Scientist: The site features a leucine on a target strand, surrounded by side chains from both helices of a 78-residue minibinder. The target is a DUF3887 domain-containing protein from Pseudodesulfovibrio.

Target sequence: MRIRYYLATGLLVLLLASPSPSAAFEASGWKQQGPEFHAEQFFDLMVEGRVEDAFKTLMGKERTDTVIELKQELERECEKSGNPLGYEQIFKQRVGKSLIRLRYLLLFPKMPKTFDIYYYNPDGQGWNLRTFTYGRDIKSAFNQ

Starting binder sequence: QTPLYRTTPHLFRLYRKVDKAADAETDPERRRRLEDAAAALKGLWEQGLAALANPPDDQEALIRELEEEAERIVRSVQ

Co-folded model of the target and the binder:
């Protein structure tokens, strides 16, 4: 019992003493500031060409194969075509009080990339990222 | 390769920096000045986009004008 307590206490101290980049962004209070604050940190970093850092702010620690592949694709696009020229929110859809979808165009020099980002806040205590979709085809910007 | 591909995202980053400063500003008069500066920087970014779509004969002159005006705007709200 005492050994488990010391190990748990030591683990907590290590977690508090060594914040990751995603932990520093979580401390920014984005869940209370809202979906645009969260999404635009990602896109601001993308315009700087900081793709790895951008995905840390968007997804935190998540490293599914799909996330890794998308990150690598965007890194290649930055290398091939240059960093994004900017981004635009092209619409925001609210469904009830609890769901928001944001659509952004990330303006790579040769072709825009479309992002739909879905946020959920059922109890009013803070927003959570639920999913996003990524469109390689320019037609995706025009979909409902 | 062209410098306009560097200038255009630079103008966007300046716009975003000033816009975030406006959002954080508590003094209403200073917030309005920051908002006006951010809008002006966004306008310069839009000129950069338009020039990429329809390049002028003298791109270097345009780039110089955009960067000089952006610098003036940023300095005015520091």

How do they fit together?

Colleague: Structures and outcomes here are all computed, and no experiment backs them. That leucine is the target's L85. Binder residues T8 and P9 on helix 1 and L49 and L52 on helix 2 lie against it, while W45 hydrogen-bonds to its backbone and contacts target G86 and L107. The binder's Y5 rests on target P109, F12 covers V47, G86 and Y87, and R13 lies along V47 and E48. Binder R16 forms salt bridges with E40 and D44 on a target helix and hydrogen-bonds to Y87, and binder K20 also pairs with D44.

Scientist: Taking that design as the parent, what do T8V and P28G do?

Colleague: They leave predicted binding about the same, so the parent stays. Valine resembles threonine in shape and keeps the contact with target L85. Binder position 28, in helix 2, makes no lasting contact as proline or glycine.

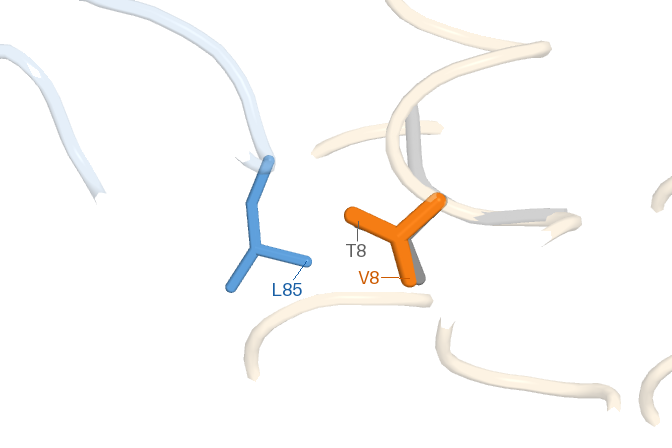
T8V beside target L85, with the old side chain in gray, the new one in orange and target residues in blue. Throughout, dashed lines are the polar contacts of just the one model drawn; the text follows the consensus of the predictions, so the two can differ.

Scientist: What about P9K with R16M?

Colleague: That design is a far poorer predicted binder, and it docks differently. K9 meets target F37 instead of L85. M16 lies against D44, L45 and E48, without arginine's salt bridges or its bond to Y87. Losing a positive charge beside acidic residues is a plausible cause, though either mutation could contribute.

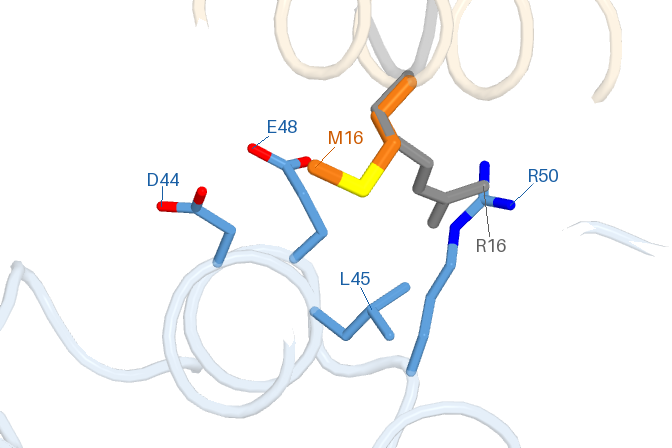
R16M with target D44, L45, E48 and R50, the old binder laid onto the new pose.

Scientist: And P9H with R16K?

Colleague: It ranks about level with the parent and is not kept. Lysine retains the charge, the E40 salt bridge and the Y87 hydrogen bond, but loses D44. H9 still touches L85 and adds a hydrogen bond to the target's V47 backbone. Binder Y5 also bonds to the N83 backbone, and R13 forms a salt bridge with E48, so gains may be offsetting losses.

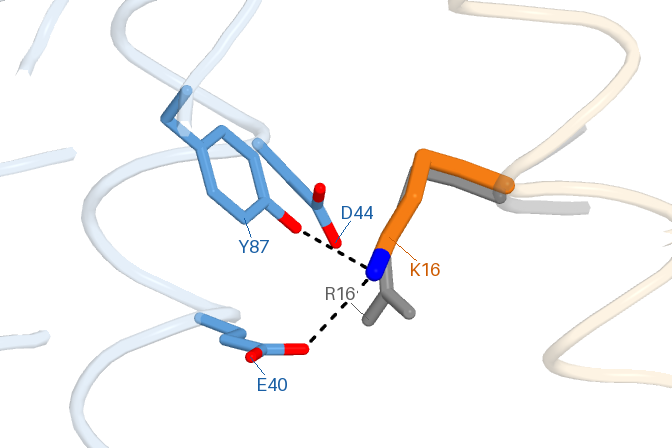
R16K with target E40, D44 and Y87.

Scientist: How do T8F and L49M fare?

Colleague: They are predicted to weaken binding. Both new side chains still reach target L85, but binder L52 loses it and R13 leaves V47. An aromatic ring and a longer, flexible chain may fit less neatly around that leucine.

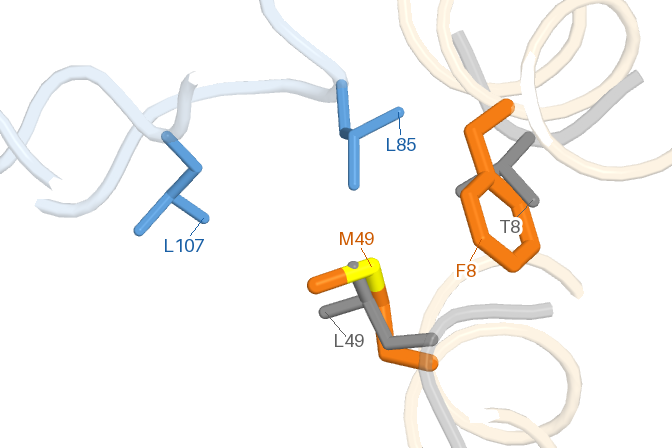
L49M and T8F with target L85 and L107.

Scientist: Suppose the mutations are F12W and L49N.

Colleague: The design ranks far lower. W12 covers the same target residues as phenylalanine, but polar N49 only grazes L85, and binder W45 loses G86. The larger ring could crowd its neighbours, or the loss of hydrophobic cover on L85 could be responsible.

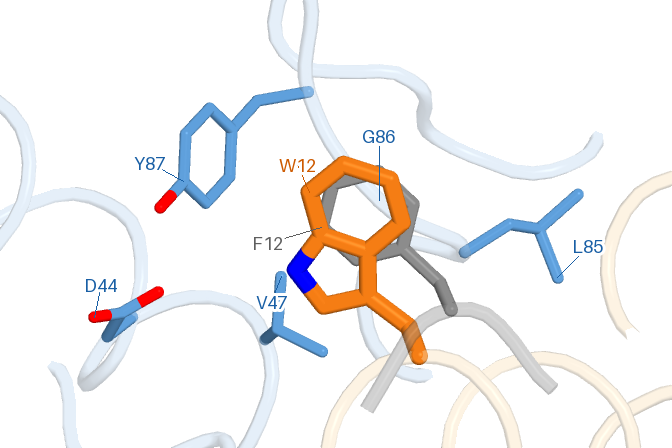
F12W with target D44, V47, L85, G86 and Y87.

Scientist: What happens with Y5F and L52W?

Colleague: The result is inferior by the score. F5 stays on target P109 without tyrosine's hydroxyl, and W52 reaches P109 as well as L85. The contacts do not explain the decline.

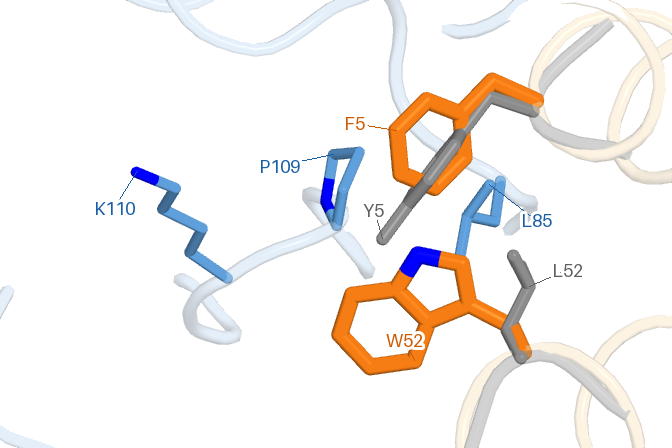
Y5F and L52W with target L85, P109 and K110, the old binder laid onto the new pose.

Scientist: What about Y5E with T8I?

Colleague: This design is predicted to bind more tightly and becomes the parent. E5 keeps the contact with target P109, and I8 the one with L85. The binder's Q1 now reaches G82, while L52 leaves L85. Isoleucine keeps threonine's branching and adds hydrophobic surface, which may suit the leucine, but the credit cannot be divided between the mutations.

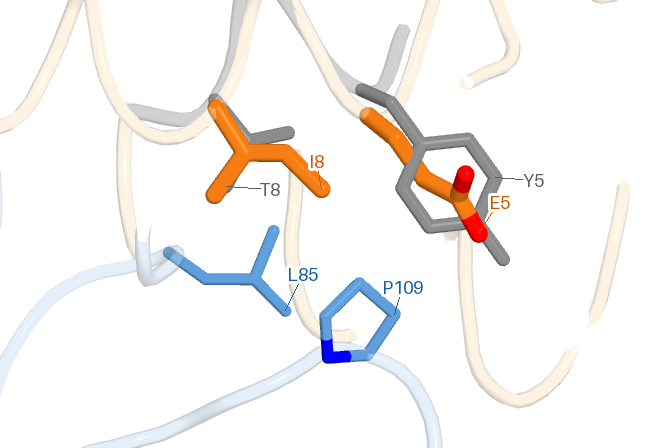
Y5E and T8I with target L85 and P109.

Scientist: On that parent, what do F12L and D23S do?

Colleague: They are predicted to weaken binding greatly. L12 still touches target V47, G86 and Y87, though binder R13 loses V47. Position 23 makes no stable contact either way, so suspicion falls on F12L. Glycine has no side chain, and a flat ring may cover the strand at G86 better than a branched leucine.

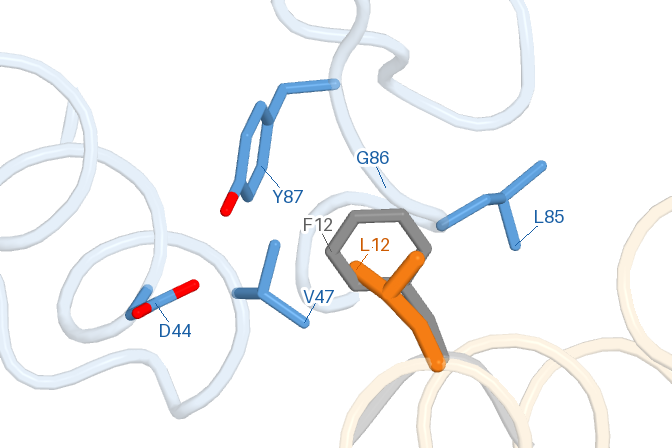
F12L with target D44, V47, L85, G86 and Y87.

Scientist: And E5G together with P9K?

Colleague: That gives a poorer predicted binder. G5 loses target P109 and merely brushes L85, while K9 stretches over N83, P84 and L85. Binder W45 gains E88, but Q1 loses G82 and R13 leaves both V47 and E48. Glycine's flexibility may also loosen this end of helix 1.

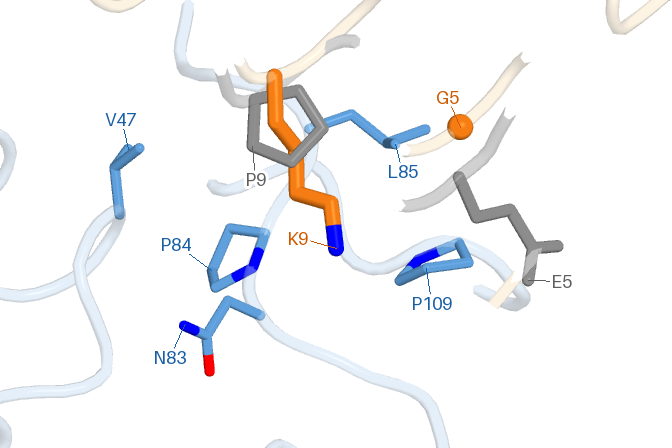
P9K and E5G with target V47, N83, P84, L85 and P109.

Scientist: Where does I8L with R16A rank?

Colleague: Far below the parent. L8 keeps the contact with target L85, though Q1 loses G82. Alanine scarcely reaches D44 and gives up the salt bridges and the Y87 hydrogen bond, which looks the likelier cause.

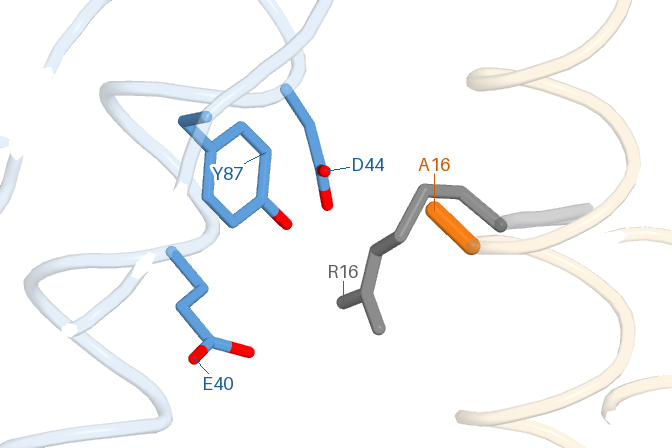
R16A with target E40, D44 and Y87.

Scientist: What is the outcome for Q1V and F12H?

Colleague: The design is predicted to bind much more weakly. V1, at the binder's tip, only skims target S81 and G82, where glutamine rests against G82. H12 keeps phenylalanine's partners, but its smaller, more polar ring may suit V47 and the strand less well.

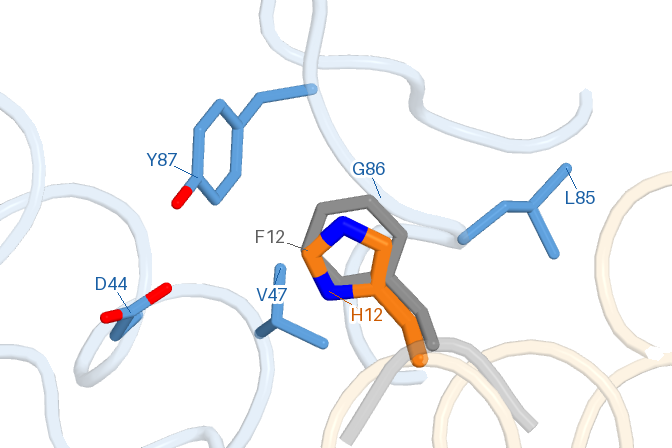
F12H with target D44, V47, L85, G86 and Y87.

Scientist: How about R16Y with A24H?

Colleague: It is far inferior by the score, and its placement is too uncertain for contacts to be read. In the parent, A24 has no steady partner on the target, whereas R16 pairs with E40 and D44. Tyrosine cannot supply that charge, which is a reasonable suspect.

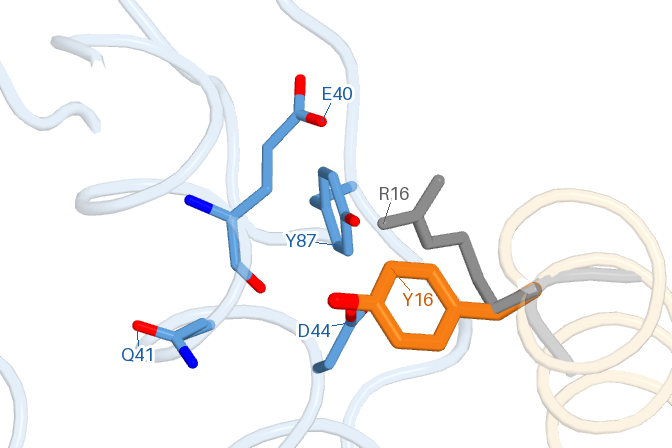
R16Y with target E40, Q41, D44 and Y87, the variant laid onto the parent's pose.

Scientist: What do P9L and L49V do?

Colleague: Together they rank lower. L9 touches target L85 as proline does, but V49 no longer holds any contact, presumably because it is too short. Binder R13 also loses V47, and R16 lies less closely against D44.

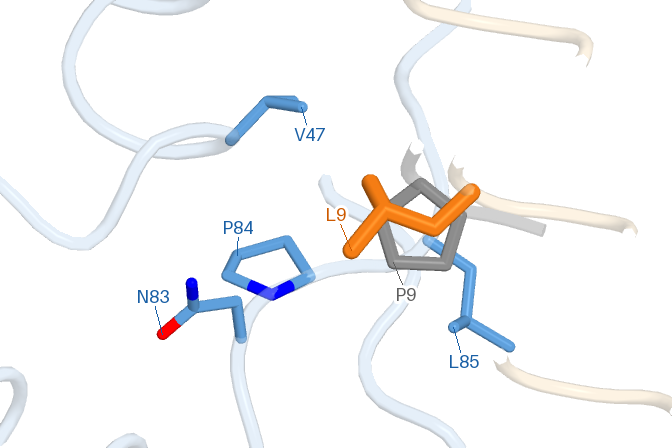
P9L with target V47, N83, P84 and L85.

Scientist: And R13H with R16A?

Colleague: That is a much poorer predicted binder. H13 hydrogen-bonds to target E48 but gives up V47, and A16 is almost out of reach of D44 and Y87. Binder K20 picks up a hydrogen bond to Y87, while E5 loses P109. The new bonds apparently cannot replace what the arginines provide.

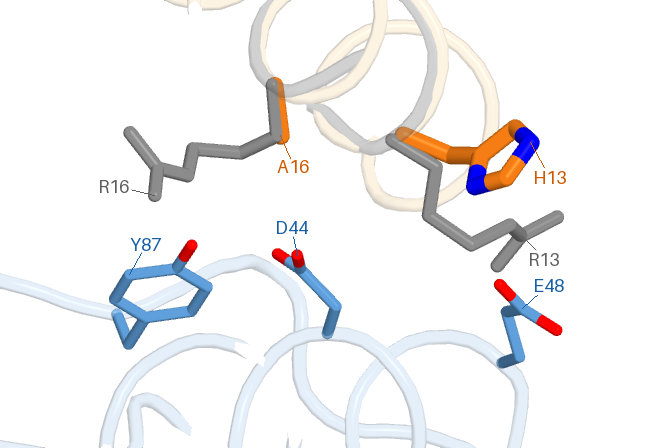
R16A and R13H with target D44, E48 and Y87, the old binder laid onto the new pose.

Scientist: What about F12Y and L49K?

Colleague: They are predicted to weaken binding. Y12 keeps phenylalanine's contacts and adds a hydrogen bond to the target's Y87 backbone. K49 trades L85 for a salt bridge with E88. Polar groups pay a price for shedding water, so these bonds may not make up for uncovering L85.

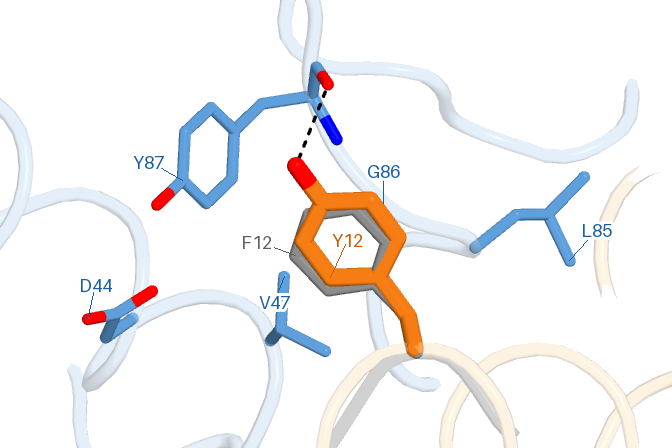
F12Y with target D44, V47, L85, G86 and Y87.

Scientist: How does E5K with R16Q compare?

Colleague: It ranks much lower, and no reliable docking emerges. K5 reverses the charge at the position that meets target P109 in the parent. Glutamine can hydrogen-bond but cannot form salt bridges with E40 and D44. That fits the other uncharged replacements at 16, though E5K may share the blame.

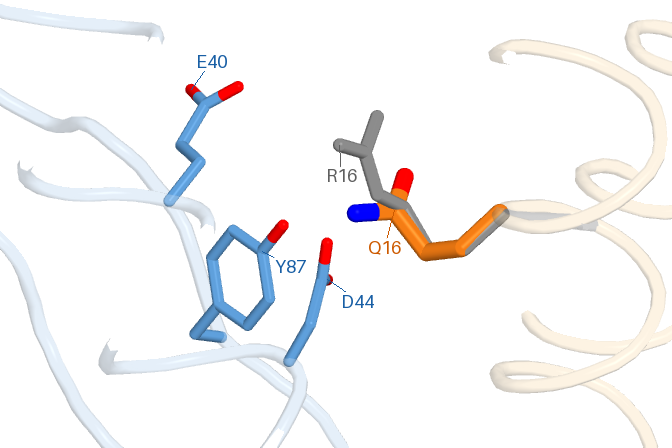
R16Q with target E40, D44 and Y87, the variant laid onto the parent's pose.

Scientist: What happens with P9N and P28G?

Colleague: They are predicted to strengthen binding, and both are carried forward. N9 exchanges proline's contact with L85 for hydrogen bonds to the target backbone at V47 and P84, which proline has no donor to make. Binder Q1 gains a bond to the N83 backbone, and E5 now touches L85. G28 stays clear of the target and changes little when paired with T8V, so P9N is the likelier source, though it is never tested alone.

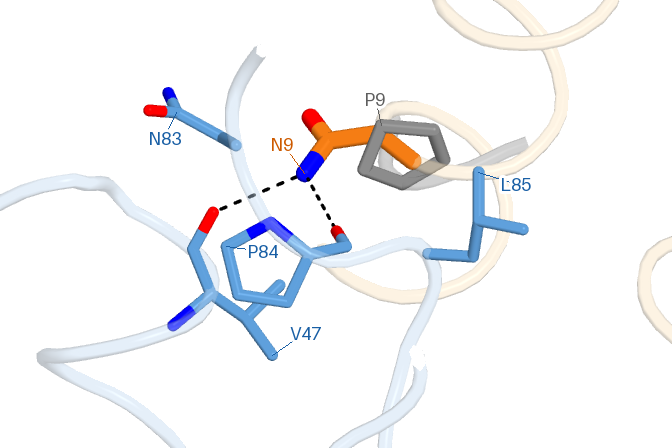
P9N with target V47, N83, P84 and L85.

Scientist: Which design is best overall?

Colleague: That one, carrying Y5E, T8I, P9N and P28G. It ranks far higher than the start, and its interface is predicted with confidence.

Final binder sequence: QTPLERTINHLFRLYRKVDKAADAETDGERRRRLEDAAAALKGLWEQGLAALANPPDDQEALIRELEEEAERIVRSVQ

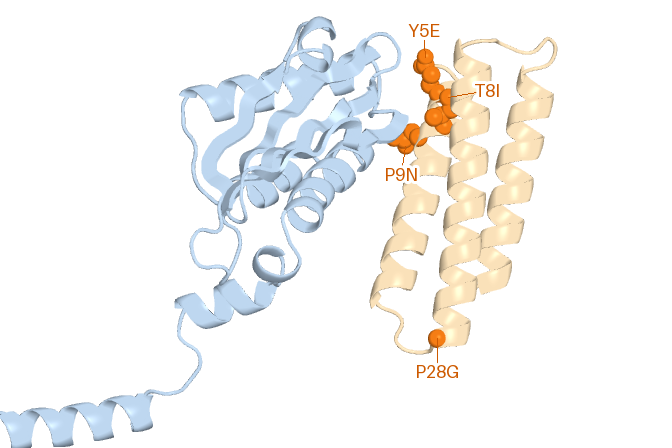
The final complex, with the target in pale blue, the binder in pale orange and side chains that differ from the start as orange spheres.

Scientist: So what does this target want from a binder?

Colleague: Since the mutations come in pairs, each preference is an inference. The predictions favor a long, positive side chain at binder position 16, facing target E40, D44 and Y87. Arginine serves, lysine appears tolerated, and every design with an uncharged residue there ranks far lower. K20 and R13 continue the basic face along D44 and E48.

They also favor phenylalanine at 12, over V47, G86 and Y87, and hydrophobic cover for target L85 from isoleucine at 8 and leucine at 49, with W45 bonding to its backbone. At 9 they favor asparagine, a compact donor for the backbone at V47 and P84. At the edge, the best design has E5 against L85 and P109, and Q1 at G82 and N83.

The predictions argue against removing the charge at 16, changing the ring at 12, shortening or otherwise replacing L49, and adding aromatic bulk around L85, even when the change brings a new contact.